# Side-chain changes in a nanobody designed against a Rap1a immunity protein

The target was a Rap1a immunity protein domain-containing protein from Pseudomonadota, and the sequence used may represent a single domain.

Target sequence: MKLFLAFILAALIFSNNAYSQRAGIAGGAGANSCSDYLTHRQVQEHQQLELAYVSWIMGFLTGYNMMSSLPQLNSIPEYSAVISYLDRFCRDNSLLTVSDATTCMIGDLGGYRPAKCKLN

The binder was a nanobody (VHH) of 117 residues.

Starting binder sequence: EVQLVESGGGLVQPGGSLRLSCVGSGRTVFAYGSGWYRQAPGQEPEFLARINAIGKTGYADSVKGRFTISRDLAKSTVYLQMDYLKPEDTAVYYCNAFILRELKVAWGQGTQVTVSS

Backbone model:
Amino acid sequence: MKLFLAFILAALIFSNNAYSQRAGIAGGAGANSCSDYLTHRQVQEHQQLELAYVSWIMGFLTGYNMMSSLPQLNSIPEYSAVISYLDRFCRDNSLLTVSDATTCMIGDLGGYRPAKCKLN
Amino acid sequence: EVQLVESGGGLVQPGGSLRLSCVGSGRTVFAYGSGWYRQAPGQEPEFLARINAIGKTGYADSVKGRFTISRDLAKSTVYLQMDYLKPEDTAVYYCNAFILRELKVAWGQGTQVTVSS
């Protein structure tokens, strides 16, 4: 009974960790839904999760400025600006992903703006 | 502090050509991407051309086929070759560069191009 219970607890822990690592494999924090992002803003360890989202986004934006042949961003936003944007975008777009938010953020920062980022 | 200086602007007749130069401070200034924009009085800035970190280029539709961006990293210089110039190309032309260490774009002061008879 104790050994079986330990396997169940270990499987639950590994499943949670595997889910987080598989979300990273599927594109990192950018693959997470906006609803997941908003939930992660409210958990006890929210600062570590926020850093994962911000780091992913800043890396994506830096890559855009280096490798895209489209209009450049004037600057890469800092931590608080990224969080404020994500909070606003995800409040209104819970079924979209963090990568969708980042794509629209590029348009707001002076880069290319896809049609899906037009205001309705 | 990164400094960019445009040159090569001036007065040219319609159908003419100009080559703009943008000289930057430091050997890596243009290594991470740079581009050209223009602004006519009372207008918003207009994207023209970009060259990225691996040398790939992109152009606005309004200048594609007439303008060519290039760079010489060893000379810390980016160029804009402008052919078949039209009166509507009259503007102040600005170069920029993405400064990776600062995570921001540096801008030049601009050079005037006037296309008129």

The site on the target comprised a helical surface (Met58, Thr62 and Asn65 to Met67) and the following loop (Ser68 to Ile76). Residues are numbered sequentially along each chain, not by an antibody scheme. None of these binders was made or assayed; all structures and binding effects are predictions. Each trial was compared with the parent, the best design up to that point.

## Trial 1. G33L

The G33L variant, modelled in complex with the target, was seemingly a weaker binder. Gly33, in the binder's CDR1, had only grazed target Gln72, and the leucine variant could not be placed reliably. A branched side chain may have found no room there, or CDR1 may have needed glycine's backbone freedom. The starting design remained the parent.

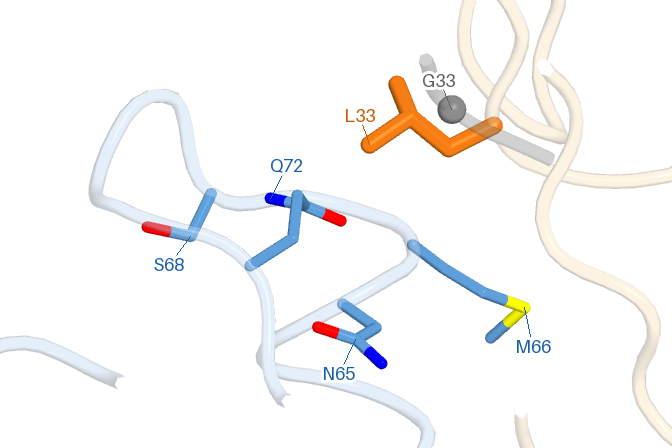
G33L, with the old side chain in gray, the new one in orange and target Asn65, Met66, Ser68 and Gln72 in blue. Dashes in these pictures mark polar contacts in a single prediction; only those that persist from model to model count as bonds in the text.

## Trial 2. G58E

G58E was predicted to make the nanobody bind worse and was discarded. Gly58, in CDR2, had made faint contact with target Ser69; with glutamate, the binding mode became uncertain. The target loop may have passed too close to admit a side chain.

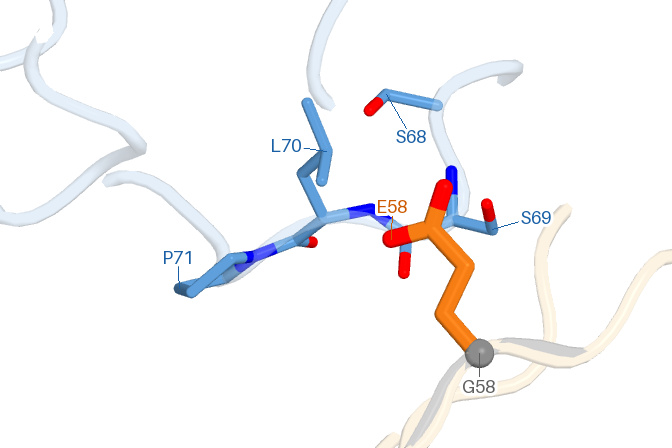
G58E laid onto the parent's pose, with target Ser68, Ser69, Leu70 and Pro71.

## Trial 3. N52Y

With N52Y, the predicted hold on the target loosened. Asn52, in CDR2, had rested against target Met67 and hydrogen-bonded to its backbone. Tyrosine gave no dependable complex, plausibly because its long ring could not reproduce the short reach of the amide. Asn52 was retained.

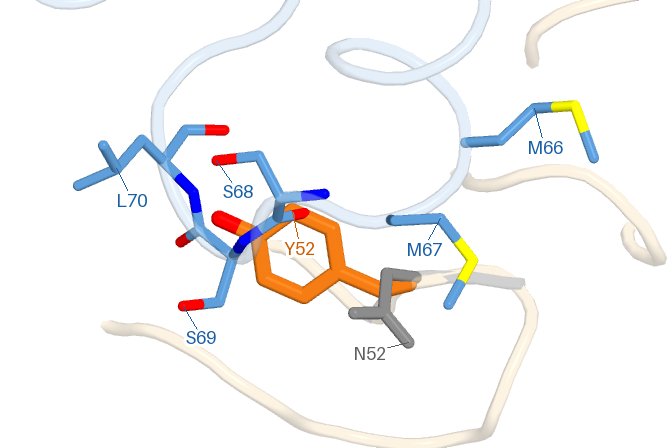
N52Y superimposed on the parent's pose, with target Met66 to Leu70.

## Trial 4. L103I

The L103I variant showed reduced predicted binding and was dropped. Leu103, in CDR3, had lain against target Ile76, their backbones joined by a hydrogen bond. With isoleucine, the arrangement was unresolved. The two residues are hydrophobic isomers, so the fit probably depended on side-chain shape.

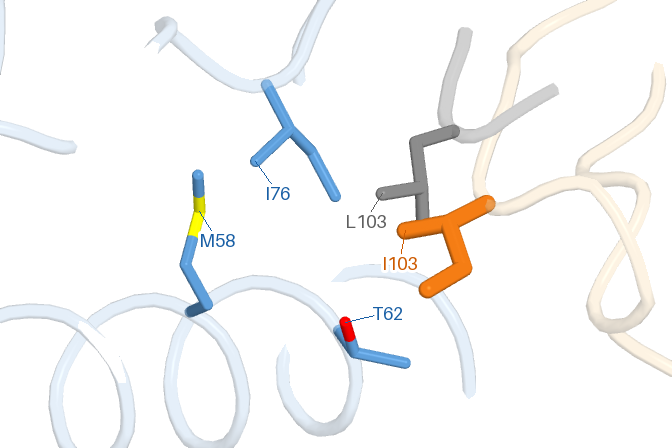
L103I beside target Met58, Thr62 and Ile76.

## Trial 5. F98W

In the modelled complex, the F98W variant appeared to be a weaker binder. Phe98, in CDR3, had nestled among target Thr62, Asn65, Met66 and Ile76, bridging helix and loop. Tryptophan left the complex poorly defined, suggesting that this largely nonpolar recess was matched to the smaller phenyl ring. The parent was kept.

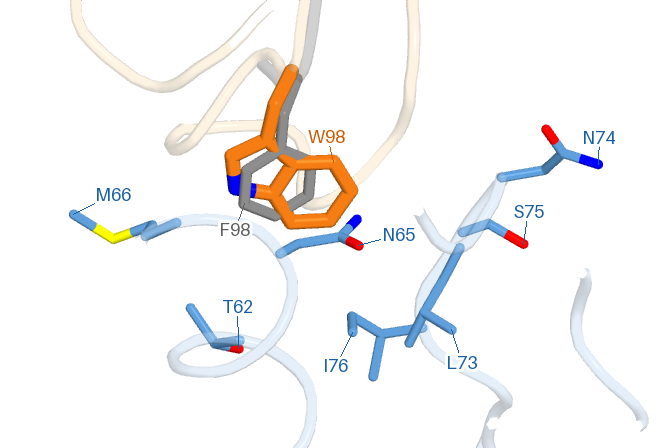
F98W among target Thr62, Asn65, Met66 and Leu73 to Ile76.

## Trial 6. G58S

G58S worsened the computed binding and was not adopted. The light touch of binder Gly58 on target Ser69 gave way to an indeterminate pose. Since serine is small and neutral, the earlier result with glutamate was unlikely to reflect charge alone; glycine's minimal size or flexibility seemed to matter.

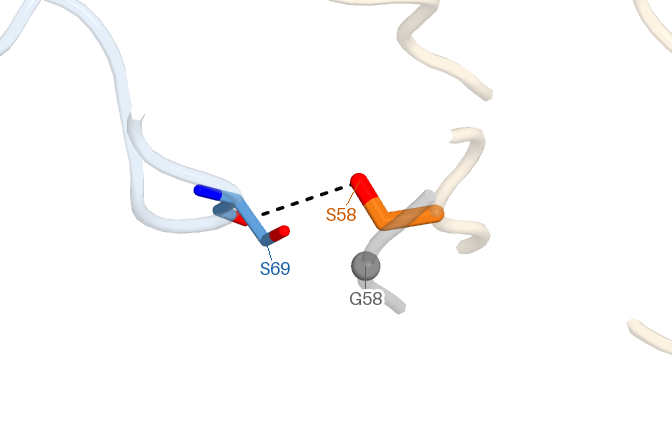
G58S next to target Ser69.

## Trial 7. K104Y

With K104Y, the binder's modelled grip slackened, and the change was set aside. Lys104, in CDR3, had lain against target Ser75, between binder residues that paired with the target backbone. The tyrosine variant had no trustworthy placement. The contacts did not explain this, as the lysine had formed no salt bridge with the target.

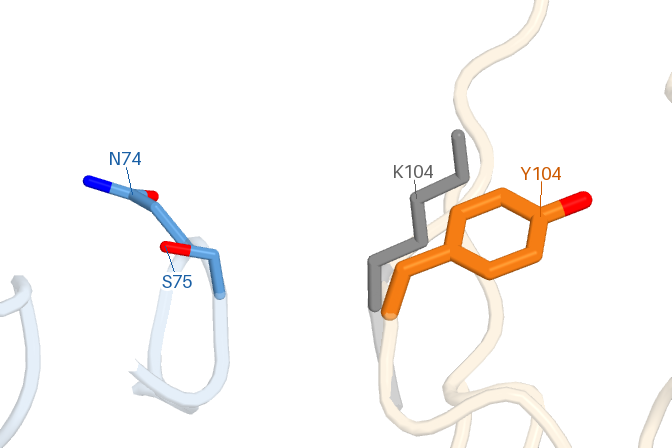
K104Y alongside target Asn74 and Ser75.

## Trial 8. L103F

The L103F variant displayed lower predicted binding, so Leu103 stayed. The leucine's packing and backbone hydrogen bond with target Ile76 could not be confirmed for phenylalanine, whose complex was uncertain. Together with L103I, this suggested that hydrophobicity was insufficient without the shape of leucine.

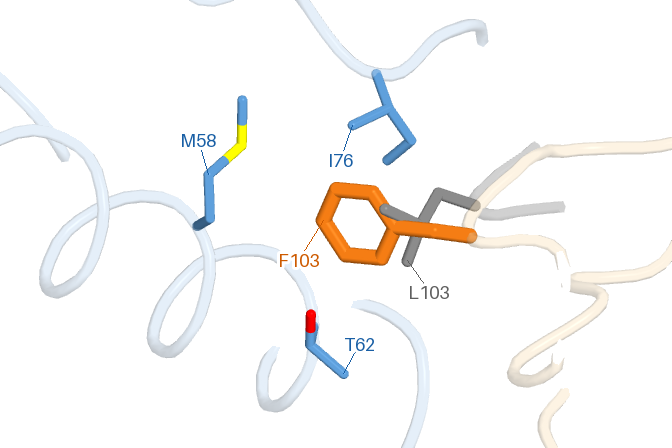
L103F with target Met58, Thr62 and Ile76.

## Trial 9. N96K

Modelled with the target, the N96K variant was seemingly a poorer binder and was not retained. Asn96, at the base of CDR3, had just reached target Gln72. Lysine yielded no convincing binding mode, perhaps because it brought a positive charge to a loop with no acidic residue to compensate.

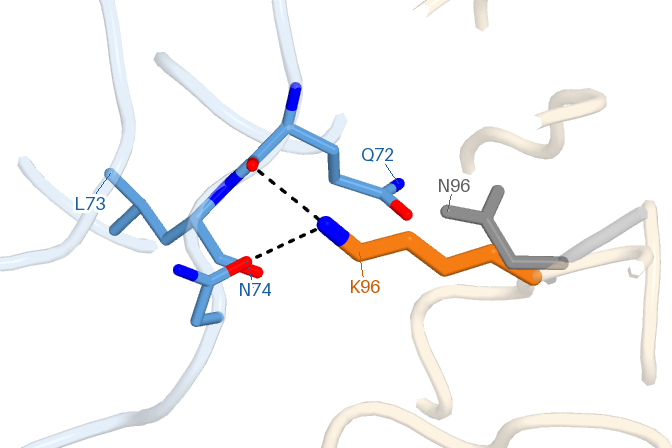
N96K near target Gln72, Leu73 and Asn74.

## Trial 10. F98R

F98R was expected to make the nanobody bind worse. Arginine removed the binder ring that had contacted target Thr62, Asn65, Met66 and Ile76, and no reliable pose emerged. Burying a charge there was probably costly, and, like tryptophan, arginine lacked the compact shape of phenylalanine. The parent was unchanged.

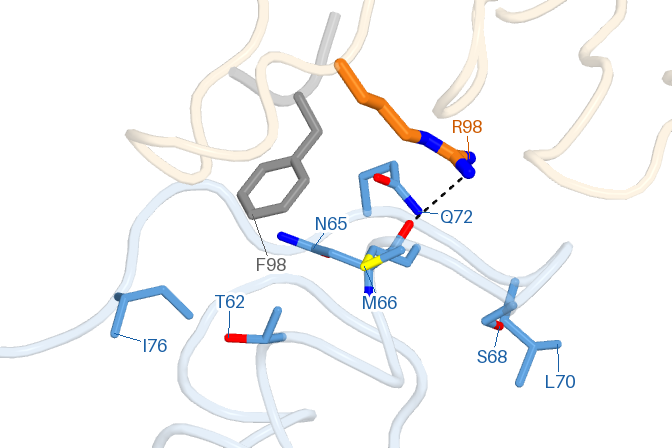
F98R surrounded by target Thr62, Asn65, Met66, Ser68, Leu70, Gln72 and Ile76.

## Trial 11. R50N

With R50N, the predicted hold on the target tightened. Arg50, in CDR2, had hydrogen-bonded to the backbone of target Asn65 and Ser68 and leaned on Gln72. Asn50 gave up these interactions and rested against Ser69. Elsewhere, binder framework residue Tyr37 gained a hydrogen bond to the backbone of target Gln72, and the backbone of binder Lys56 gained one to Ser69.

The shorter, neutral side chain may have let the target loop settle more favorably against the nanobody, outweighing the lost bonds. This variant became the parent.

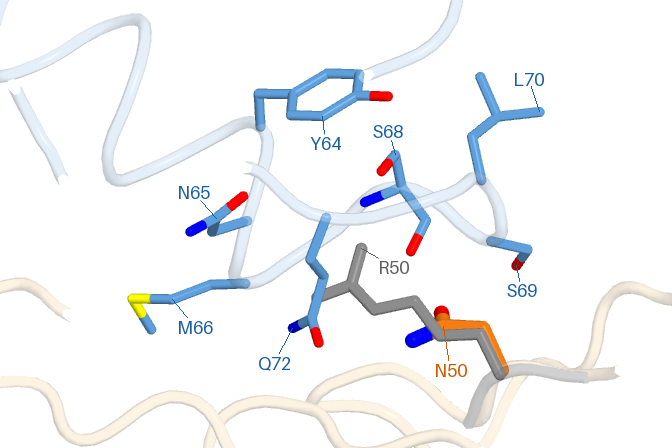
R50N facing target Tyr64, Asn65, Met66, Ser68, Ser69, Leu70 and Gln72.

## Trial 12. G58F

The G58F variant showed greatly reduced predicted binding relative to the new parent and was discarded. Binder Gly58 had still skimmed target Ser69, whereas phenylalanine left the pose undetermined. Acidic, small polar and aromatic replacements had now all fared worse, consistent with a need for glycine itself.

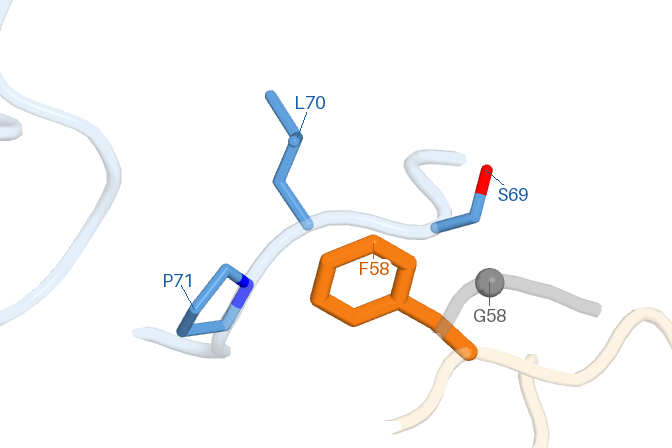
G58F adjacent to target Ser69, Leu70 and Pro71.

## Trial 13. Y32L

The Y32L variant, modelled with the target, appeared to be a much weaker binder. Tyr32, in CDR1, had pressed against target Met66, and with leucine the complex could not be modelled dependably. Aromatic rings pair well with methionine's sulfur-containing chain, an interaction that leucine presumably could not replace. Tyr32 was kept.

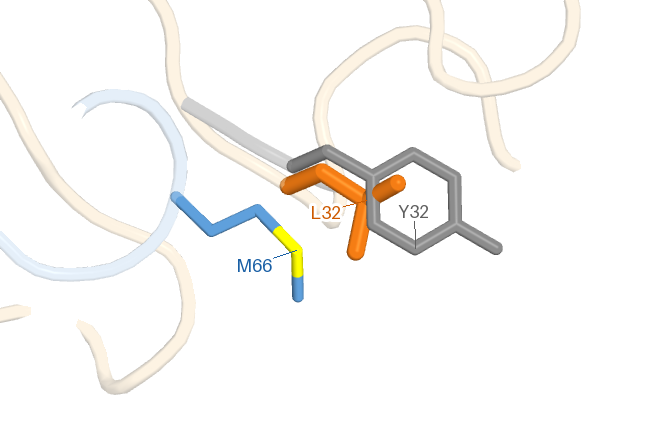
Y32L beside target Met66.

## Trial 14. G33L

G33L, this time added to R50N, made the predicted binding far worse and was again dropped. In this parent, binder Gly33 had brushed both Asn65 and Gln72 of the target. The leucine variant once more lacked a well-defined pose, so shortening residue 50 had apparently not made leucine acceptable here.

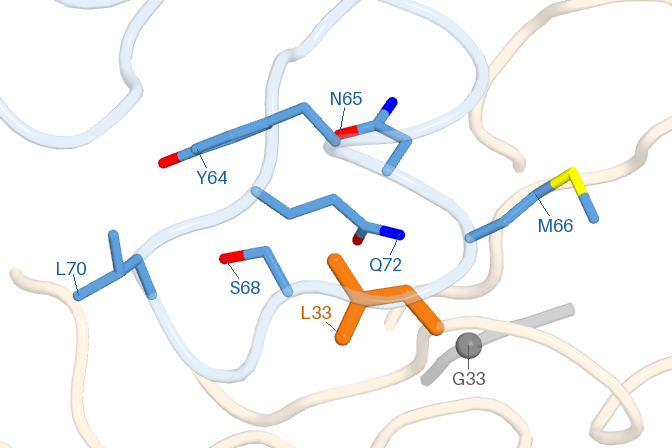
G33L with target Tyr64, Asn65, Met66, Ser68, Leu70 and Gln72.

## Trial 15. Y32A

With Y32A, the computed hold on the target loosened, and the parent was retained. Where binder Tyr32 had sat firmly against target Met66, alanine only grazed Asn65 and Met66. Binder Phe47 also lost contact with target Leu70, and the Lys56 backbone lost its hydrogen bond to Ser69. Both substitutions at position 32 thus pointed to the value of the ring, although the contacts did not explain why alanine cost less than leucine.

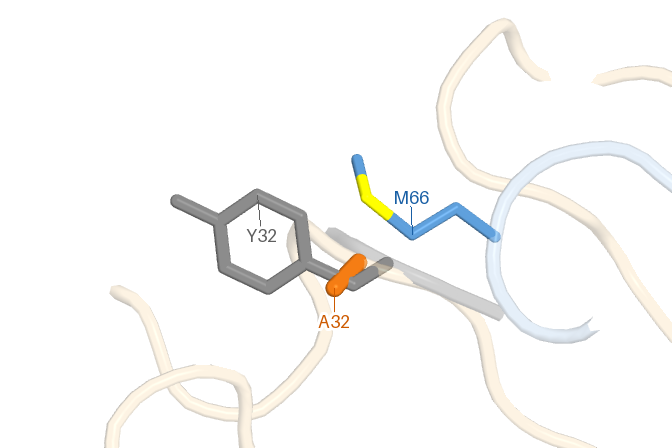
Y32A opposite target Met66.

## Trial 16. N96Y

The N96Y variant showed improved predicted binding. Binder Asn96 had scarcely reached target Gln72, but Tyr96 lay against it. Binder Asn50 gained hydrogen bonds to target Ser69 and the backbone of Ser68, and Phe47 came into contact with Ser69. In exchange, the Lys56 backbone bond to Ser69 and the contact of binder Leu100 with target Met66 were lost.

Unlike lysine, tyrosine offered a broad, uncharged face, which may have supported Gln72 and seated the loop better against CDR2. R50N/N96Y became the parent.

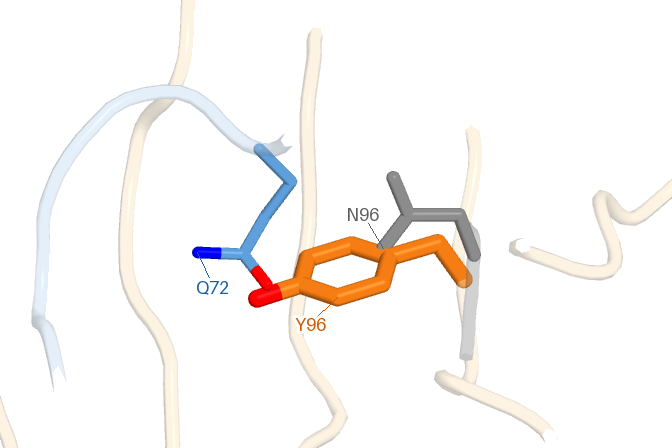
N96Y next to target Gln72.

## Trial 17. Y96H

In complex with the target, the modelled Y96H variant was seemingly a weaker binder, and Tyr96 was kept. Binder His96 preserved the packing against target Gln72 and added a hydrogen bond to it. However, binder Tyr37 lost its bond to the Gln72 backbone, Asn50 lost its bond to Ser69, and Phe47 lost contact with Ser69. The smaller, more polar ring may have shifted the target loop, gaining a local bond at the expense of the surrounding network.

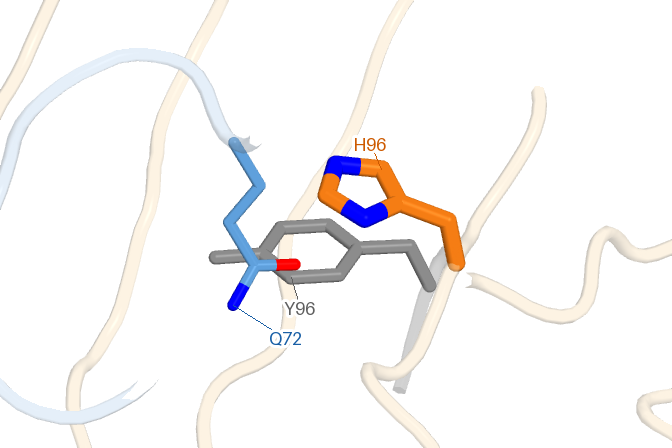
Y96H alongside target Gln72.

## Trial 18. N52D

N52D was predicted to make the nanobody bind far worse and was not carried forward. Binder Asn52 had contacted target Met67 and hydrogen-bonded to its backbone; the aspartate variant could not be positioned with confidence. Aspartate is similar in size but charged, and its side chain cannot donate a hydrogen bond. With N52Y, this suggested that the position needed a short, neutral donor.

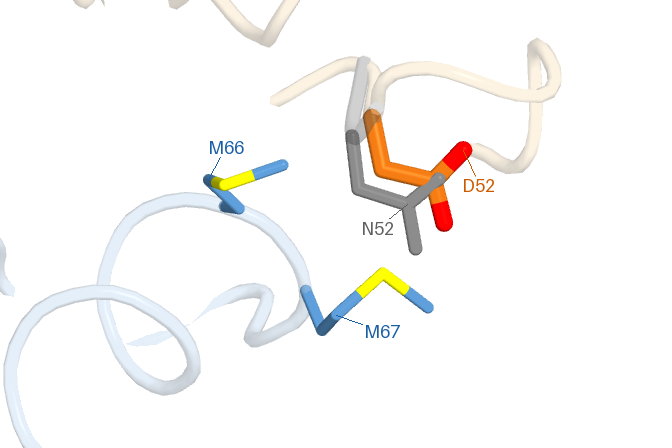
N52D laid onto the parent's pose, with target Met66 and Met67.

## Final design and requirements of the site

The best design was R50N/N96Y. Its predicted binding was far better than that of the starting nanobody, and its interface was modelled with moderate confidence.

Final binder sequence: EVQLVESGGGLVQPGGSLRLSCVGSGRTVFAYGSGWYRQAPGQEPEFLANINAIGKTGYADSVKGRFTISRDLAKSTVYLQMDYLKPEDTAVYYCYAFILRELKVAWGQGTQVTVSS

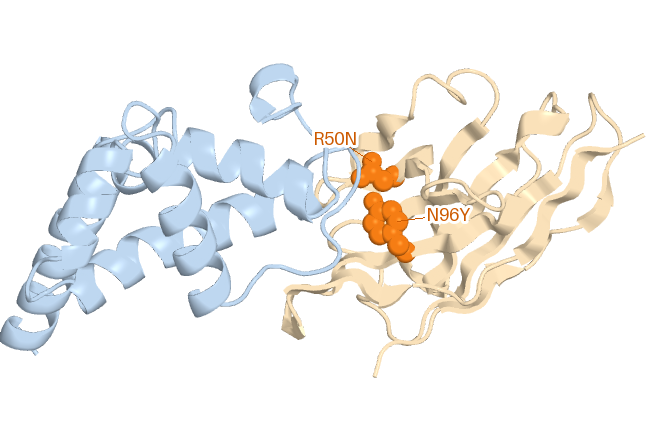
The whole final complex, with the target in pale blue, the binder in pale orange and the side chains changed by R50N/N96Y as orange spheres.

On the target helix, the predictions favored aromatic packing and backbone hydrogen bonds. Binder Phe98 spanned target Thr62, Asn65, Met66 and Ile76, while Tyr32 covered Met66. In CDR2, Ala53 paired with the Met66 backbone, Asn52 bonded to the Met67 backbone, and Ile54 lay against Met67.

Along the target loop, they favored a short, neutral amide at binder position 50, facing Ser68 and Ser69, and tyrosine at position 96, against Gln72; the tyrosine was examined only alongside Asn50. The framework contributed through Phe47 against target Ser69 to Pro71, and through hydrogen bonds from Tyr37 to the Gln72 backbone and Trp107 to Asn74. In CDR3, Leu103 and Val105 paired with the backbone of target Ile76 and Asn74, respectively, with Lys104 against Ser75.

The predictions disfavored replacing binder Gly33 or Gly58, removing the ring at position 32, placing tyrosine at 52 or 104, and introducing charge at 52, 96 or 98. Even conservative replacements of Phe98 and Leu103 fared worse. Overall, they favored closely fitted, mostly uncharged side chains, and an added hydrogen bond brought no predicted benefit when neighboring contacts were lost.